The target is dynein assembly factor 5, axonemal, from Ascaridoidea, possibly just one domain of it.

Target sequence: MSELNIKTVTEWKALSSESLQNVLEKMTKELANKFSFSDVDVDTRKELSNLFSEYFCESSPALRRIIICCVRILARDSRHIEQLLSEKLSKYIIRSALLSDDDFPFDWDVLIEAEMCLINALFNCSSMREIFQ

Starting binder: MSVKDLRKDVKEFKGTGEEVKEILELFIEIEDALDELVEISKGSGNKKKFKKAREKLKKVIAKLIKAIKNSSDPDEILDQAKKLRKRRKKRRRR

This is the structural model for those sequences.
Amino acid sequence: MSELNIKTVTEWKALSSESLQNVLEKMTKELANKFSFSDVDVDTRKELSNLFSEYFCESSPALRRIIICCVRILARDSRHIEQLLSEKLSKYIIRSALLSDDDFPFDWDVLIEAEMCLINALFNCSSMREIFQ
Amino acid sequence: MSVKDLRKDVKEFKGTGEEVKEILELFIEIEDALDELVEISKGSGNKKKFKKAREKLKKVIAKLIKAIKNSSDPDEILDQAKKLRKRRKKRRRR
């Protein structure tokens, strides 16, 4: 079982897109029924946000979907969620849900994951609500 | 697990306030719109139906954000809404 901490996220930054997809798929399965993430500190959330934002636009639909899935799961807990949901990552999620004016690649699995993530974010993250205006 | 089940729970907890009720009903409308998008994704995907469902979702999200901003205590209202939503056995997967 991998721990979600700053050391782990730092190691993930060195991974290929395929390797990152694999570790995120494993982690989301392990966290599928977890709703509290107080053990994930602020620095880890910031680094994770940076990592996800860097991969997002150039990634395959499969990697985008699993990135969004990870954010959706973490967004179940409002504590420090704004450290994960940076303005940049939030806008990518909104564009994946096709709720902005910007064009973005269409994929059904990415879209549905983005819609589910958005629901959690709207409940738990005031900065996400501000982006919508 | 349905949006109908959420609506029944909102009615049972109505004593918490009209602002909480409004916010929860808007989230129920968002869940309805998401369910519609999921059903479109399962079919052969009608472009007109998809565009209509997305426009409906955008409108309900805008209403929710306005209702939250206009509420007397947005953080408290949202906390109460989350507690009611969490008490539903069907809500934990999103």

Every structure and binding outcome here is a computer prediction, and none has been measured.

## R94Q

Binder residue R94 ends the tail and has no dependable partner, since the starting design lacks a settled position on the target. In what direction, if any, would R94Q move predicted binding?

Downward. The variant is also unsettled, so contacts cannot explain the drop. The starting design remains the running best.

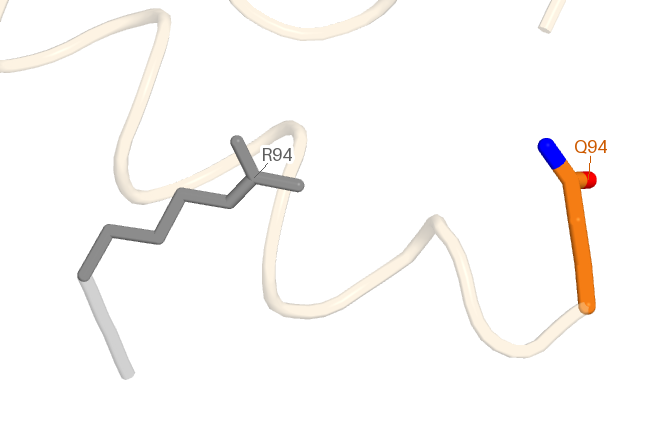
R94Q, with the old binder overlaid on the new pose, the old side chain gray and the new one orange; target residues, blue in these close-ups, are too distant to appear. Only one of the repeated predictions is pictured each time, with dashes for its possible hydrogen bonds; the discussion ignores those that don't recur across predictions.

## L78N

L78, in the binder's third helix, likewise has no known partner. Is predicted binding enhanced by the L78N variant?

No, diminished. There is still no reliable pose. Asparagine is polar and a poor helix former, so it may weaken the binder's own fold.

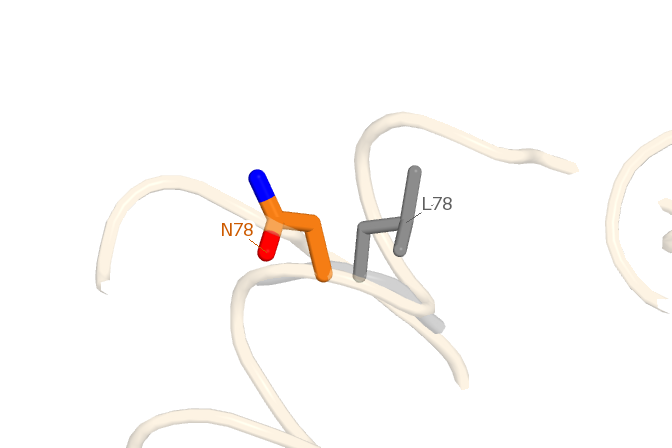
L78N, with the old binder overlaid on the new pose and no target residue in range.

## F50V

F50 is a large aromatic residue in the binder's second helix, with no established contacts. True or false: F50V would boost predicted affinity.

False; it goes down. The binder's placement stays uncertain. Valine offers less nonpolar surface than phenylalanine, which might be the cost.

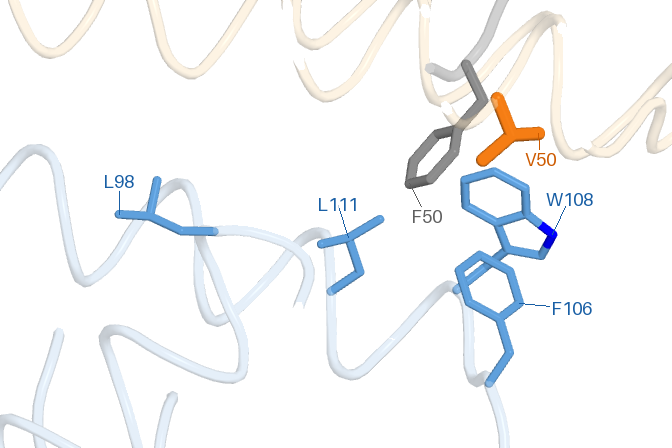
F50V beside target residues L98, F106, W108 and L111.

## R54K

R54 lies one turn further along that helix, also without a firm partner. What is the predicted binding outcome of R54K?

A reduction. Lysine keeps the positive charge, so charge alone seems insufficient here, though no trustworthy pose emerges to show why.

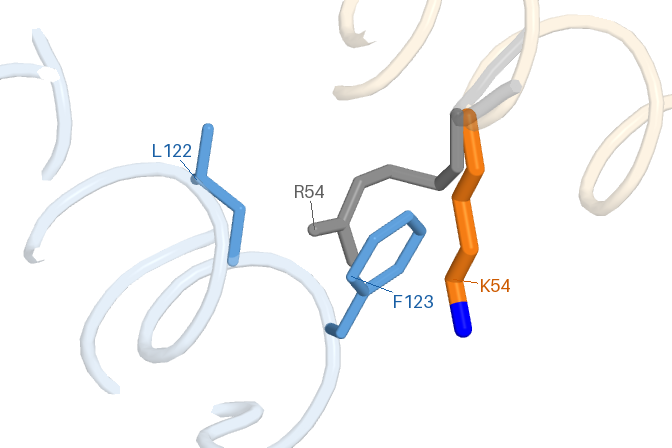
R54K near target residues L122 and F123, with the old binder overlaid on the new pose.

## R92F

R92 sits in the binder's basic tail, with no contacts we can rely on. Which way, if any, would R92F move computed binding?

Neither way; it stays put. F92 finds no lasting hold on the target, so the added ring apparently goes unused. The swap is not kept.

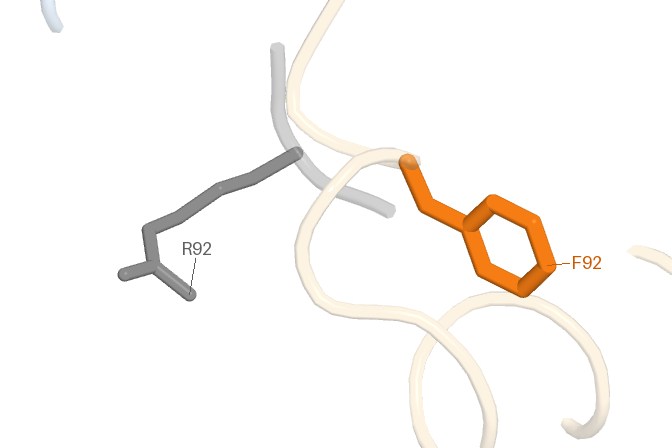
R92F, with the old binder overlaid on the new pose and no target residue nearby.

## V38T

V38 belongs to the binder's first helix, and its partners are so far unknown. Does the V38T variant enhance modelled binding?

No, it is essentially unaltered. Threonine has nearly valine's shape, with a hydroxyl replacing a methyl, and the binder remains unsettled. V38 stays.

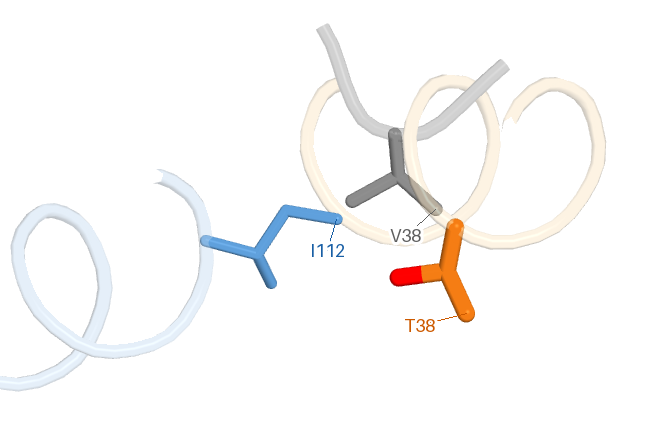
V38T beside target residue I112.

## R94D

Back at the tail's end, R94 still has no assigned partner. True or false: R94D, a charge reversal, would raise predicted affinity.

False; it falls, again without a reliable pose. Both glutamine and aspartate remove the positive charge and both fare worse, hinting that the charge is useful.

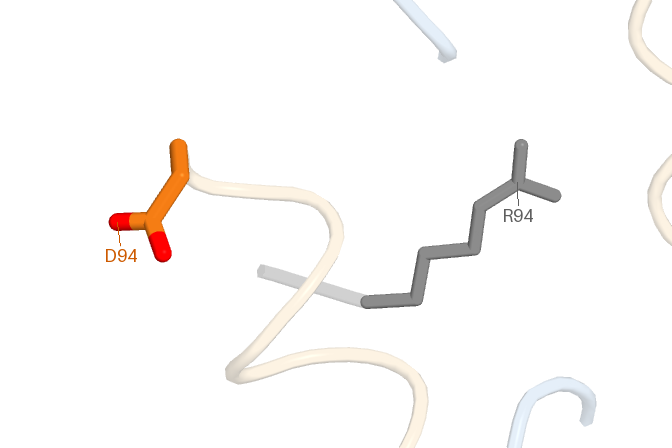
R94D, with the old binder overlaid on the new pose and no target residue close enough to draw.

## F27R

F27 is an aromatic residue in the binder's first helix, with no dependable target contact. What does F27R do to predicted binding?

It brings a large improvement. The binder now takes a well-defined position, with R27 lying against the target's F123. Arginine can rest its long stem on a ring while its charged tip stays in water, which may favor one orientation, though this contact hardly explains so large a gain. F27R becomes the running best.

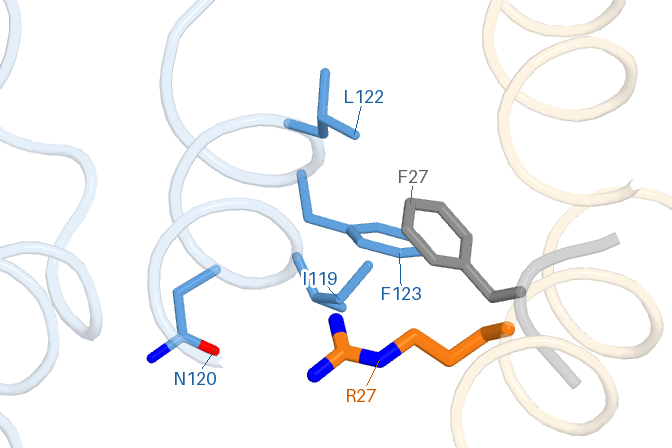
F27R with target residues I119, N120, L122 and F123.

## L34A

In the running best, the binder's L34, in the first helix, nestles against the target's E115, M116 and I119. In what direction, if any, would L34A move predicted binding?

Sharply downward. The defined pose disappears. Alanine is probably too short to reach this largely nonpolar stretch of target helix, leaving a gap in the interface.

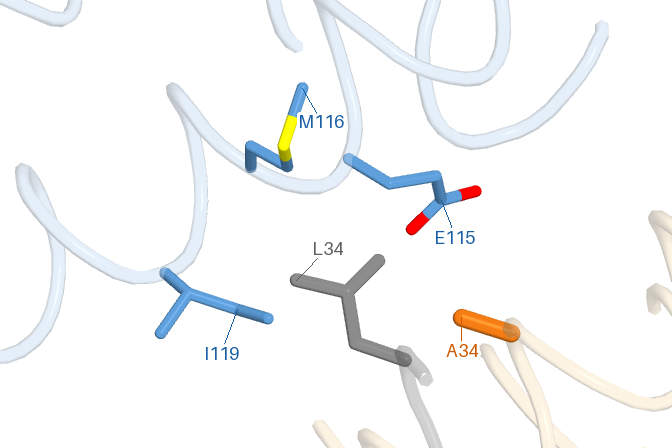
L34A facing target residues E115, M116 and I119.

## R54M

The binder's R54 now just grazes L98 and D101 in a target loop. Is computed binding enhanced by the R54M variant?

No, diminished. M54 meets the target's L111. Elsewhere, binder R27 reaches I119, F50 reaches L99, and K58 trades its contact with L99 for a hydrogen bond to the L98 backbone. These gains do not explain a decline. Since lysine also fared worse, arginine's broad, hydrogen-bonding tip may be what suits this loop.

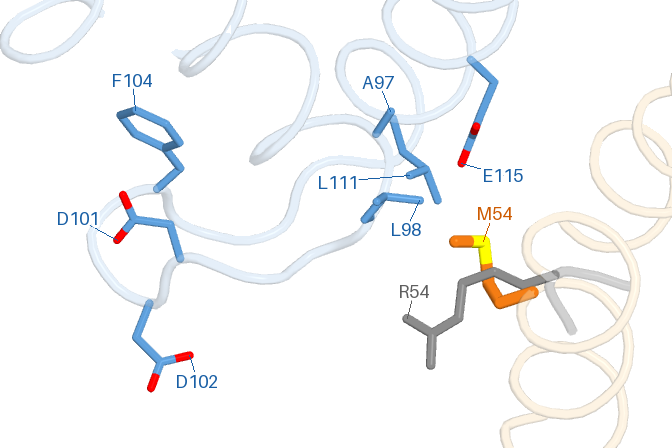
R54M among target residues including L98, D101, L111 and E115.

## I61M

I61, in the binder's second helix, rests on the target's L122. True or false: I61M would boost predicted affinity.

True, it goes up. M61 keeps L122 and adds L118 and F132, suggesting that its longer, flexible chain fills this hydrophobic patch better. Binder R27 also gains I119 and a hydrogen bond to N120, and R54 bonds to the L99 backbone, while K58 leaves L99 and L64 leaves F123. The running best is now F27R+I61M.

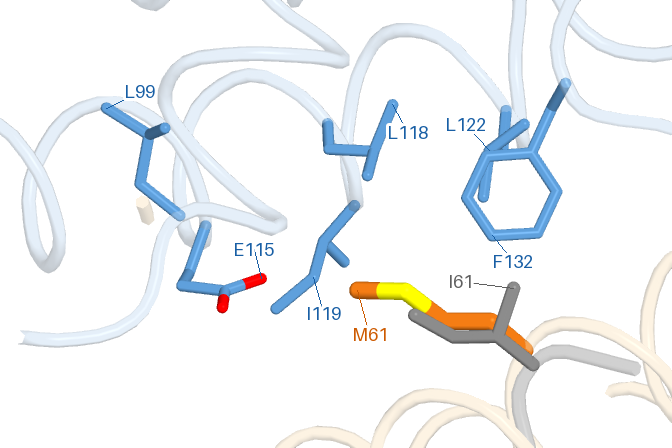
I61M with target residues including L118, I119, L122 and F132.

## L57M

One turn back, the binder's L57 presses against the target's E115. What is the modelled binding outcome of L57M?

An improvement, although M57 only brushes E115. Binder I40 now meets W108, K58 meets L98, and L64 regains F123; meanwhile I23 loses F123, and R27 loses I119 and N120. The benefit may be indirect, with methionine letting the helices settle differently. The running best becomes F27R+I61M+L57M.

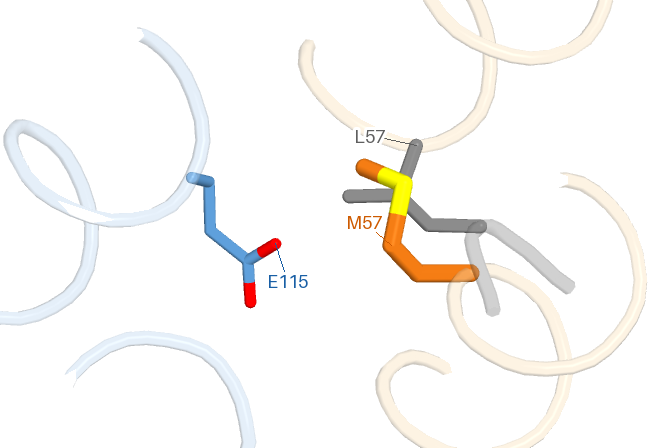
L57M beside target residue E115.

## L78Q

The binder's L78 now sits against the ring of the target's F123. Which way, if any, would L78Q move predicted binding?

Steeply downward. The binder no longer holds a definite position. Like asparagine earlier, glutamine puts a polar amide where a nonpolar group seems needed, whether to cover F123 or to support the binder's fold.

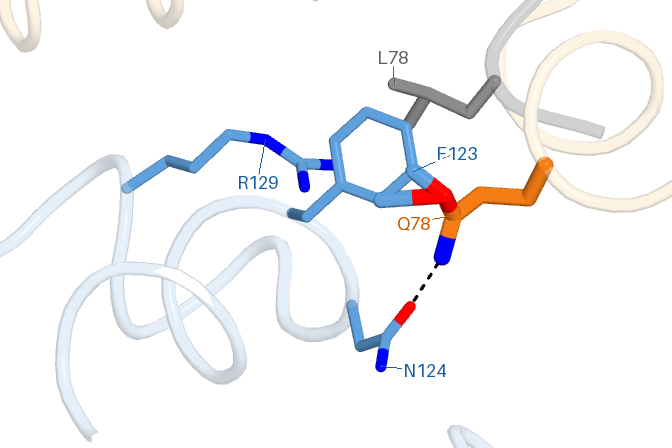
L78Q near target residues F123, N124 and R129.

## S41V

S41, a small residue in the binder's first helix, touches the target's W108. Does the S41V variant enhance predicted binding?

No, it is greatly diminished. V41 still touches W108, but binder I40 loses that ring and L64 loses F123. New contacts from I23 to F123, R27 to N120 and M57 to E115 do not compensate. Valine's branched bulk may crowd the tryptophan and shift the binder.

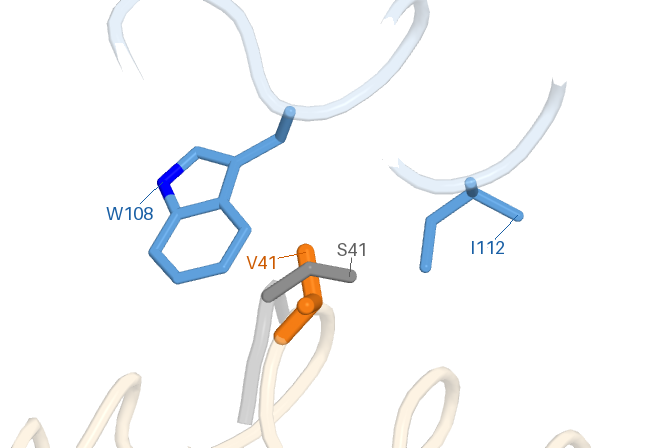
S41V with target residues W108 and I112.

## L78V

Consider the binder's L78 again, lying against the target's F123. True or false: L78V would raise computed affinity.

False; it stays level. V78 keeps F123, binder I23 joins it there, R27 bonds to N120, and L34 shifts from M116 to E115. Set beside the two amides, valine suggests that nonpolar character matters more here than exact size. L78 is retained.

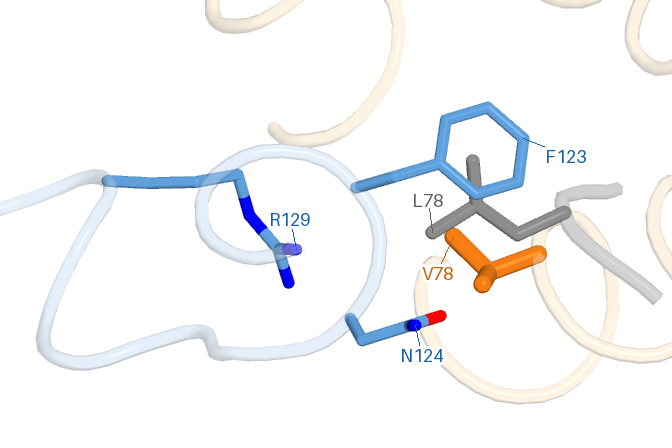
L78V near target residues F123, N124 and R129.

## I40R

I40, in the binder's first helix, leans on the target's W108. What is the predicted binding outcome of I40R?

A large reduction, and the pose becomes unreliable. Arginine can pair well with tryptophan, but this spot appears to need a compact hydrophobic side chain, perhaps because a charge would be partly buried.

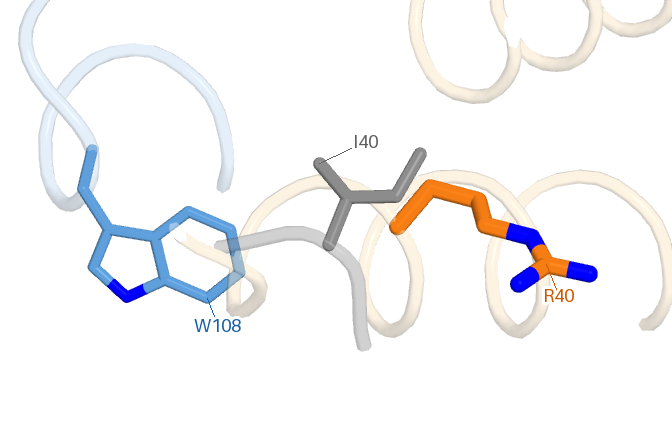
I40R beside target residue W108.

## I65V

I65, in the binder's second helix, contacts the target's L122, R129, F132 and Q133. In what direction, if any, would I65V move modelled binding?

No direction; it stays put. V65 keeps the same partners, so isoleucine's extra methyl seems dispensable. Binder I23 gains F123, R27 bonds to N120, and L34 meets E115, with no net benefit. The swap is not carried forward.

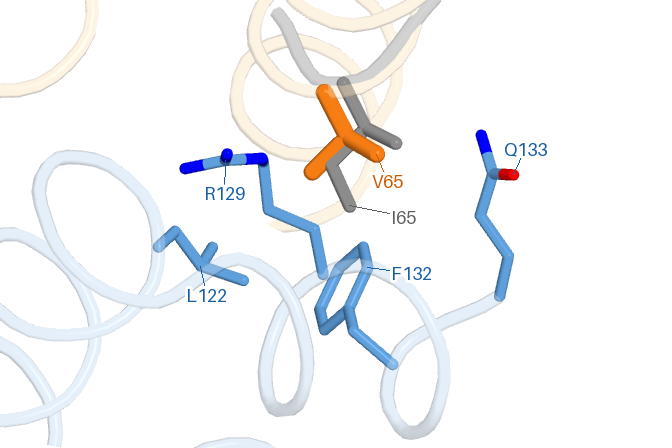
I65V with target residues L122, R129, F132 and Q133.

## What the predictions favor

The best design overall is F27R+I61M+L57M, predicted to bind far better than the start and in a well-defined pose.

Final binder: MSVKDLRKDVKEFKGTGEEVKEILELRIEIEDALDELVEISKGSGNKKKFKKAREKMKKVMAKLIKAIKNSSDPDEILDQAKKLRKRRKKRRRR

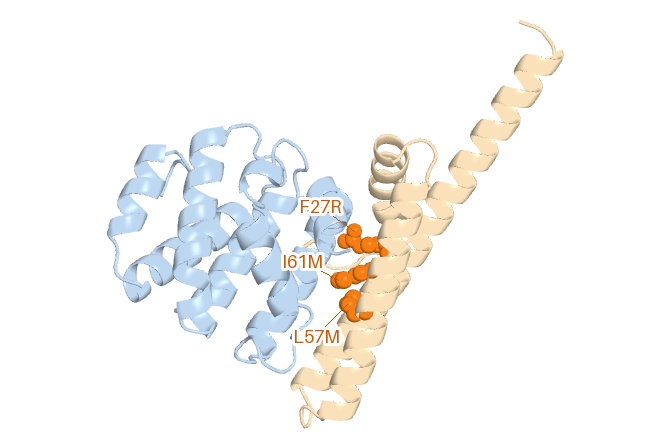
The final complex, with the target pale blue, the binder pale orange and the side chains that differ from the start as orange spheres.

The predictions favor covering the target's largely hydrophobic helical face, from W108 to F132. Along the binder's first helix, I30 meets I119, L34 meets M116, L37 meets E115 and V38 meets I112. Position 34 appears to need a substantial nonpolar side chain. Target W108 is best served by a hydrophobic residue at 40 and a small one at 41, while binder F50 covers it together with F106 and L111.

On the second helix, methionine is favored at 61, where it reaches L118, L122 and F132, and at 57, where its role seems indirect. Either isoleucine or valine serves at 65. Target F123 is surrounded by binder R27, L64 and L78; arginine at 27 gives the largest predicted gain, and 78 can be leucine or valine.

Polar contacts line the edges. Binder R54 hydrogen-bonds to the L99 backbone, and the backbone of R94 bonds to R72 and R76; arginine beats the alternatives tried at both positions. Binder K69, never varied, forms a salt bridge with E130 and a hydrogen bond with Q133.

The swaps to avoid, by these predictions, are those that shrink 34 or 50, put a charge at 40, add branched bulk at 41, bring a polar amide to 78, or give up arginine at 54 or 94.